Designing a nanobody against a DUF6265 domain-containing protein from Bacteroidota

The chemical problem with this site on the Bacteroidota DUF6265 protein was its mixed surface, made mostly of strands, with greasy side chains interspersed among acidic and basic ones. A binder covering such a surface has to bury the nonpolar groups while compensating the polar ones for the water they lose.

Target sequence: MKKALLPLLLIGLLSSCNVAKNPSKALKKLEFLQGNWQYEDQGVHVIEKWNSAPGAMSGTSLLILKGDTAFQENIKVSEVDGKMMYKSTMGKYIIEELKTLPLTRCTARRAVFGNMNQMNSVYICYSFKRGKLFVEMRDLVDNKVIHDKYGLEKIN

Starting nanobody: QVQLVESGGGLVQAGGSLRLSCAASGSIDDVGSSGWYRQAPGKERELVAAIFPRYGFIYYADSVKGRFTISRDNAKNTVYLQMNSLKPEDTAVYYCAAQDQDDGRRYWGQGTQVTVSS

Backbone model:
């Protein structure tokens, strides 16, 4: 009987909470995001790029279909009022803020923006494991739950 | 490891409807973005419809917009393609594809034949 049970990782709660509440320590832990990451198969191409900047991390998430950019999300992780905040905006198609989420947990391999364990939770979680960057997100848009999980391979 | 099984294909007259299903063995919550492709004889495989939940975005090929609807039933861990107003040019083998979140590889079903007679 093979059921994939994701363990509730309470084990890292105490250490993650402390680091997530200290922006400079949190930013150093977020360095695992740095790089160019992709998923590509038969005309569907997802690229996520992360770069360090003073006091921040900047990201871009692209959906490319048949060689054309269909969607672009621009991301900045930076300190706002003593908290590390994930802020993203839509690219050319829609000019609006998509997400504003506080960093709530981080380690050298995992970052959670928002809250994963609340009813009606909104979050995005990045995990580095098995040489890949895994992304999980949940959002509530027009009263509908949006949930996505996918893995990206490092470019180069 | 995810295995994908398509069903719901068959022979239908032009103007008719079919509903394709794609069931993942194991748990579909290991499956993120998913989509339907088709390949007609002598043609390249093309993306027909896909769900990209991260972006709140659903793709449809121009040739099927307004006639086909992709959807997902979380309770059944199944992705559907509702095909209405079918045309002879929709005749193809239809494949479901999805990425396995544990190994990052894309898996394909064996395909289901859709034949639209005029």

All structures and binding changes described here were computed, not measured. Numbering is sequential along each chain and follows no antibody scheme. Each trial was compared with the template, meaning the best design up to that point.

1. R54L was predicted to make binding weaker. In the template, this CDR2 arginine formed salt bridges with target Glu48 and Glu73, hydrogen-bonded to target Tyr150 and lay against target Ile124 and Met137. Leucine removed a possible repulsion from target Lys99, but offers neither charge nor side-chain hydrogen bonds. That loss probably dominated, although the variant could not be placed reliably on the target.

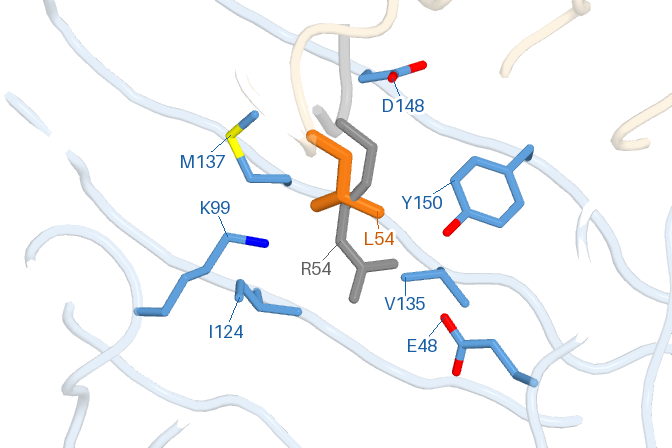
R54L near target Glu48, Asp148 and Tyr150, with the old side chain gray, the new one orange and target residues blue. Each close-up shows one of several predicted models, with close polar atoms joined by dashes; the text counts only contacts that most of the models share.

2. The predicted effect of P53K on binding was strongly negative. Binder Pro53, also in CDR2, rested against target Asp148. Lysine might seem a natural partner for that acid, but no dependable binding mode emerged. Proline restricts the backbone, so it may have been holding the loop in shape.

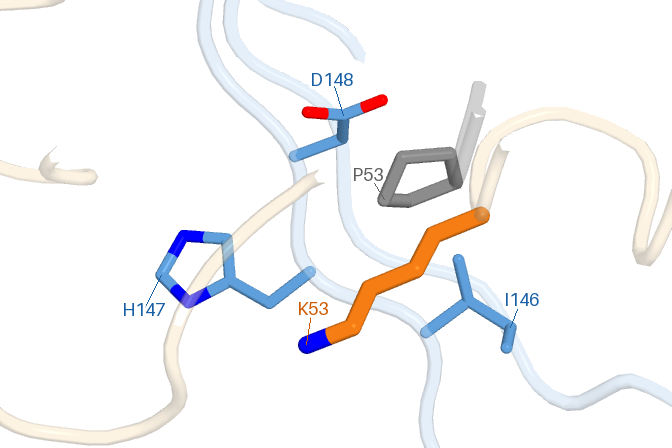
P53K beside target Ile146, His147 and Asp148.

3. All told, the F52Y/P53R variant was expected to bind the target far more weakly. Binder Phe52 in CDR2 had covered target Val44, Leu63 and Leu65, a nonpolar patch where an added hydroxyl could be costly to bury. The neighbouring proline was also gone. With no trustworthy model of the complex, the two effects could not be separated.

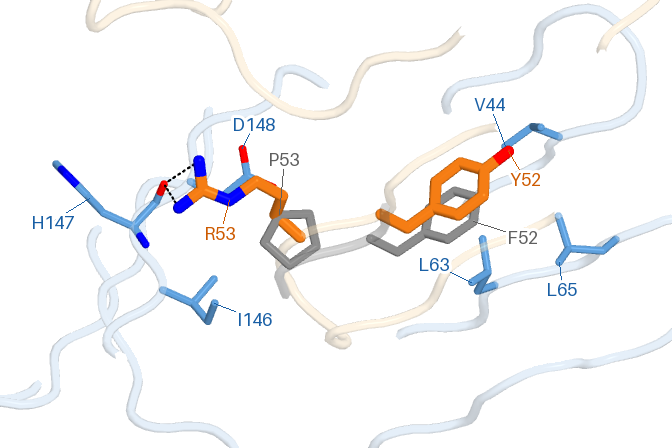
F52Y/P53R with target Val44, Leu63, Leu65 and Asp148.

4. R54D/Y55F made predicted binding much weaker. Aspartate put a negative charge where the binder's arginine had paired with target glutamates. Phenylalanine kept the ring with which binder Tyr55 met target Leu63 and Phe71, but lacked the hydroxyl for bonding to target Ser61. Charge repulsion was a plausible cause, though the variant's placement was uncertain and neither mutation was tried alone.

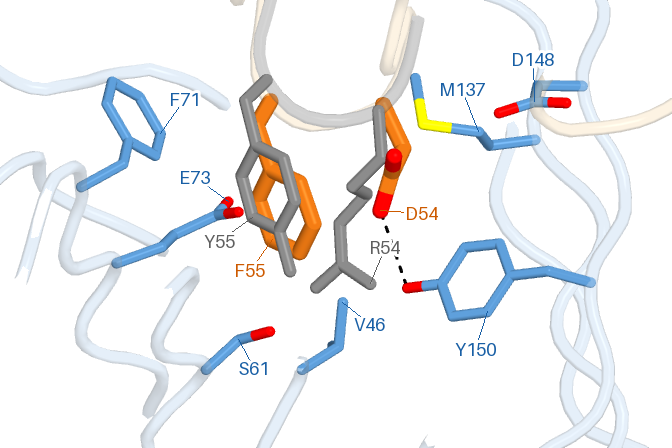
R54D/Y55F among target Ser61, Phe71, Glu73 and Tyr150.

5. The computed effect of D30E/R54Y on binding was negative. Binder Asp30 in CDR1 had only grazed target Lys149, whereas binder Arg54 was extensively engaged. Again the new complex was too uncertain to interpret. Tyrosine can donate a hydrogen bond but cannot replace salt bridges, and the loss of positive charge was common to the leucine, aspartate and tyrosine variants.

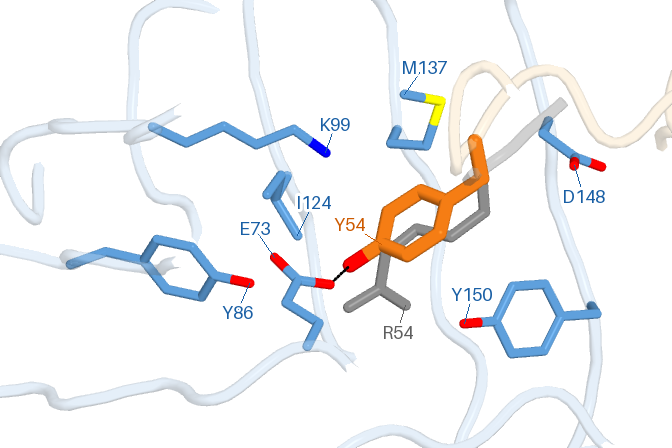
R54Y surrounded by target Glu73, Tyr86, Met137 and Tyr150.

6. All told, the R106K variant was predicted to bind more strongly, and it became the template. This CDR3 lysine kept the arginine's hydrogen bond and packing with target Tyr39 and its salt bridge to target Asp41, but no longer packed against that acid. In the binder framework, Tyr37 gained a hydrogen bond to target Asp41, while Arg45 and Leu47 gained backbone hydrogen bonds to target Gln42. The slimmer cation may have let the framework settle, outweighing losses such as binder Ser33's backbone bond to target Asp148.

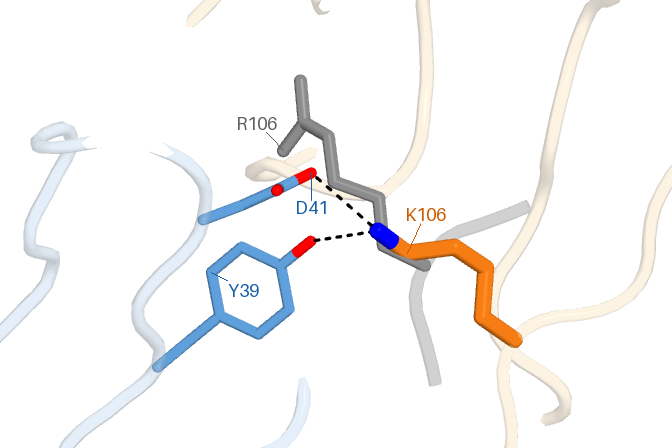
R106K next to target Tyr39 and Asp41.

7. V31I/D103E made essentially no difference to predicted binding, so the template stayed. Binder position 31 in CDR1 had no lasting contact with either side chain. In CDR3, Asp103's backbone hydrogen bond to target Lys132 gave way to glancing contacts with target Arg130, Lys132 and Phe134. Gains elsewhere may have compensated, as binder Asp30 met target His147 and binder Ser33 recovered its bond.

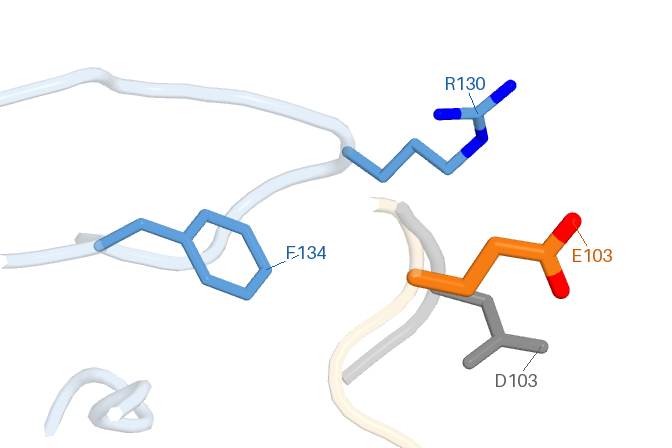
D103E alongside target Arg130 and Phe134.

8. The modelled effect of P53R on binding was strongly negative. Arginine replaced the proline resting on target Asp148, and no reliable complex resulted. This isolated one mutation from trial 3, albeit on a newer template, and showed that it could do severe damage without F52Y.

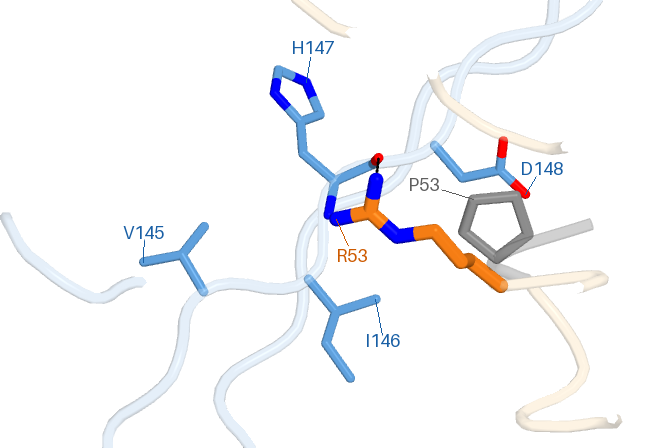
P53R along target Val145, Ile146, His147 and Asp148.

9. Overall, the F57L/Q99L variant was computed to bind more weakly. In CDR2, binder Leu57 kept contact with target Leu63 and exchanged target Leu65 for Ala70. In CDR3, binder Gln99 had hydrogen-bonded to the backbone of target Gly151, whereas leucine leaned on target Tyr39 and Tyr150. The new packing may not have repaid the lost bond, but either mutation could have been responsible.

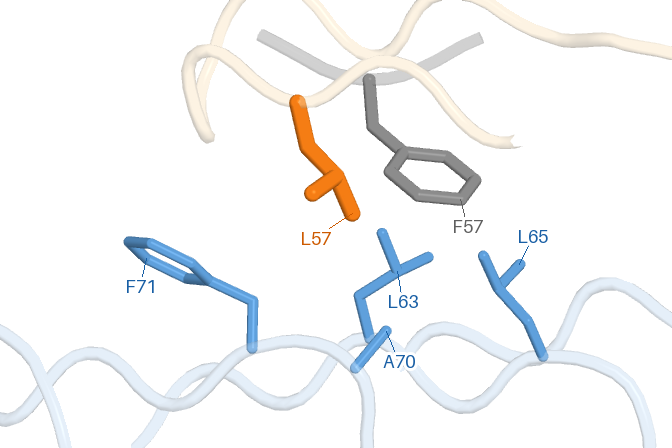
F57L near target Leu63, Leu65 and Ala70.

10. Y55T was predicted to make binding far weaker. Binder Tyr55 had spread across target Val46, Ser61, Leu62, Leu63 and Phe71, hydrogen-bonding to the serine. Threonine also carries a hydroxyl, but was presumably too short to deliver it there or to cover that surface. Its own contacts could not be established.

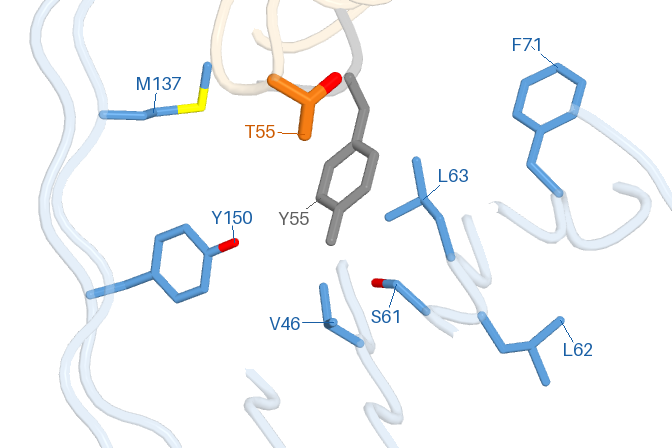
Y55T with target Val46, Ser61, Leu63 and Phe71.

11. The expected effect of P53V on binding was strongly negative. Valine kept proline's contact with target Asp148, added a backbone hydrogen bond to it and reached target Ile146 and His147, so local contacts did not explain the result. However, binder Phe52 lost target Val46, and binder Arg54 and Arg45 lost hydrogen bonds to target Ser61 and Gln42, respectively. Together with the lysine and arginine results, this suggested that proline positioned its neighbours.

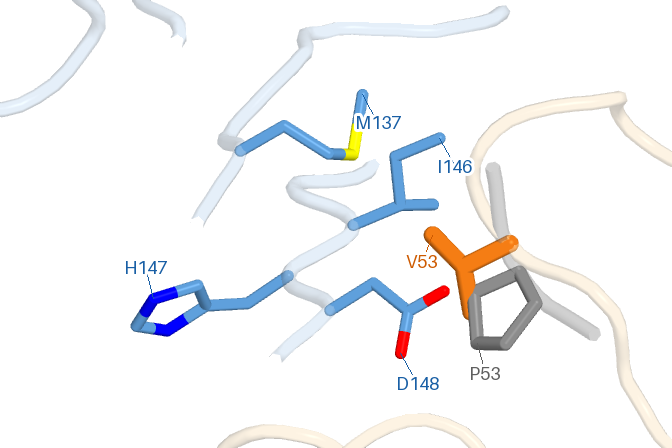
P53V beside target Ile146, His147 and Asp148.

12. All told, the V31F/K106P variant was predicted to bind far more weakly. Binder Phe31 merely brushed target His147. Binder Pro106 touched target Asp41 but lacked lysine's salt bridge to it and hydrogen bond to target Tyr39. The nanobody shifted, and the framework hydrogen bonds gained in trial 6 disappeared. Proline was the likelier cause, though it was not tested alone.

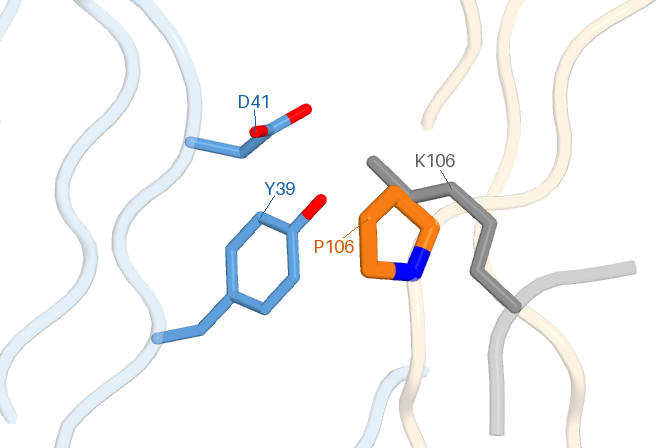
K106P next to target Tyr39 and Asp41.

13. D30P/G56R made predicted binding stronger, and both mutations joined R106K in the template. In CDR1, Pro30 gave up aspartate's faint contacts with target His147 and Lys149. In CDR2, Arg56 lay against target Ile146, where glycine had made no steady contact. Binder Tyr55 gained a hydrogen bond to target Tyr150, while binder Asp102 lost its salt bridge to target Lys129. Packing by the long arginine side chain, a stiffer CDR1, or both could have explained the gain.

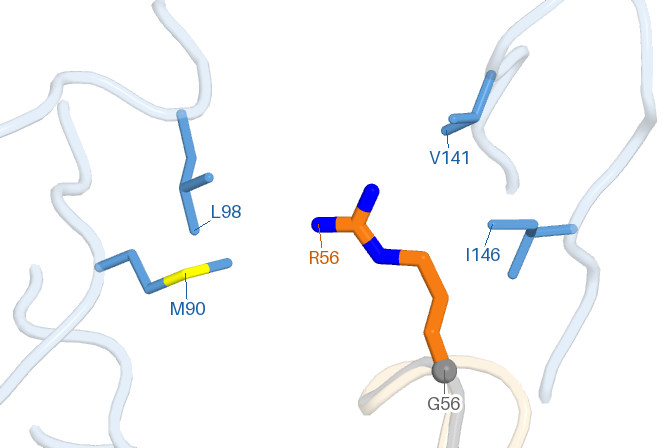
G56R near target Met90, Val141 and Ile146.

14. The computed effect of Q101F on binding was about neutral, and it was not kept. This CDR3 position retained its backbone hydrogen bond to target Lys129 and its packing on target Lys149 and Tyr150. The ring also reached target Phe134, Val135 and Glu136. Perhaps the cost of shielding nearby charges from water cancelled the extra burial.

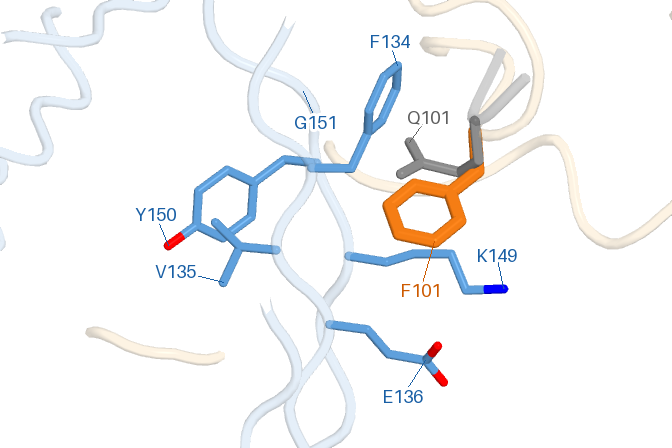
Q101F among target Phe134, Glu136, Lys149 and Tyr150.

15. On balance, the Y55W variant was expected to bind far more weakly. Tryptophan still touched target Val46, Leu63 and Phe71, but lost tyrosine's hydrogen bonds to target Ser61 and Tyr150. Binder Arg54 also lost its bond to that serine, and binder Phe52 its contact with target Val46. With threonine having fared poorly too, the site appeared to need tyrosine's particular size and hydroxyl placement.

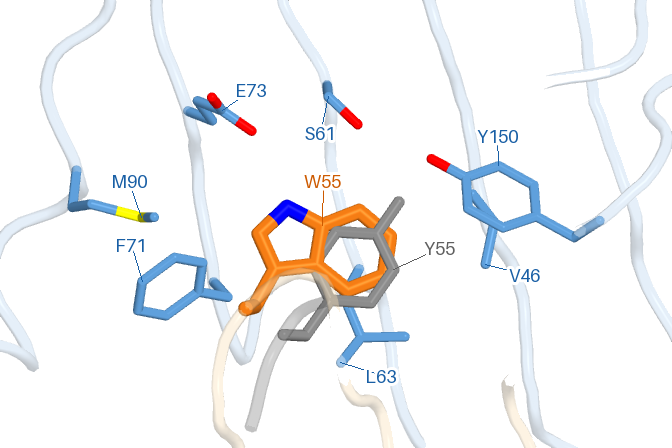
Y55W with target Val46, Ser61, Phe71 and Tyr150.

16. S27A/F57V was predicted to make binding stronger, and both mutations were kept. Binder position 27 in CDR1 had no steady target contact before or after. Binder Val57 held target Leu63 but let go of target Leu65, while binder Tyr59 reached target Lys66 and binder Asp102 regained its salt bridge to target Lys129. These contacts did not clearly explain the gain. Valine's preference for strand conformations may have helped, but neither mutation was isolated.

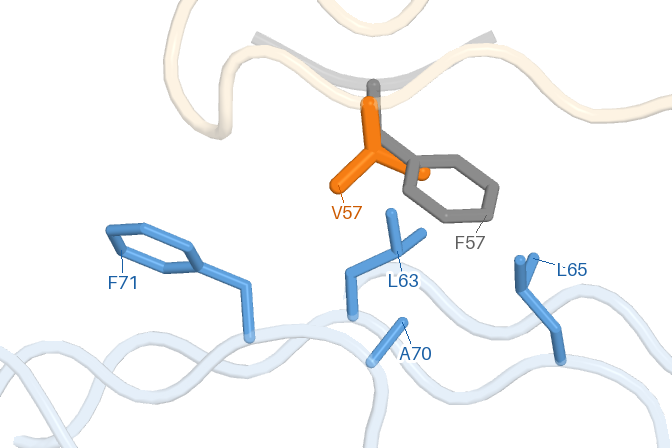
F57V near target Leu63, Leu65 and Ala70.

The best design was S27A/D30P/G56R/F57V/R106K. It had a confidently modelled interface and was predicted to bind far better than the starting nanobody.

Final sequence: QVQLVESGGGLVQAGGSLRLSCAASGAIDPVGSSGWYRQAPGKERELVAAIFPRYRVIYYADSVKGRFTISRDNAKNTVYLQMNSLKPEDTAVYYCAAQDQDDGRKYWGQGTQVTVSS

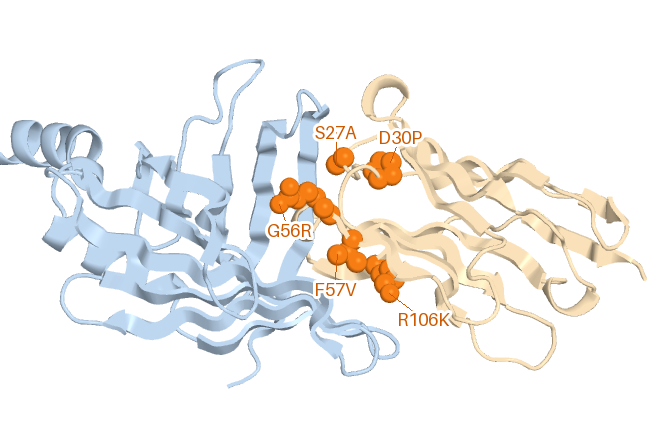
The whole final complex, with the target pale blue, the binder pale orange and side chains that differ from the start as orange spheres.

For this target, the predictions favored a binder built around CDR2. Its core was Phe52 on a nonpolar patch, Pro53 apparently shaping the loop, Arg54 pairing with target Glu48 and Glu73, and Tyr55 combining ring packing with hydrogen bonds to target Ser61 and Tyr150. Beside that core, a long side chain at binder position 56 and a small branched one at 57 fared well, though each arrived with a CDR1 mutation.

In CDR3, the predictions preferred lysine at position 106, facing target Tyr39 and Asp41, with the framework hydrogen-bonding nearby. Keeping binder Gln99 for its bond to the target backbone also looked prudent. They argued against replacing binder Pro53, removing the positive charge at 54, shrinking or enlarging Tyr55, and probably putting proline at 106. Extra contact alone, as with P53V and Q101F, brought no predicted gain.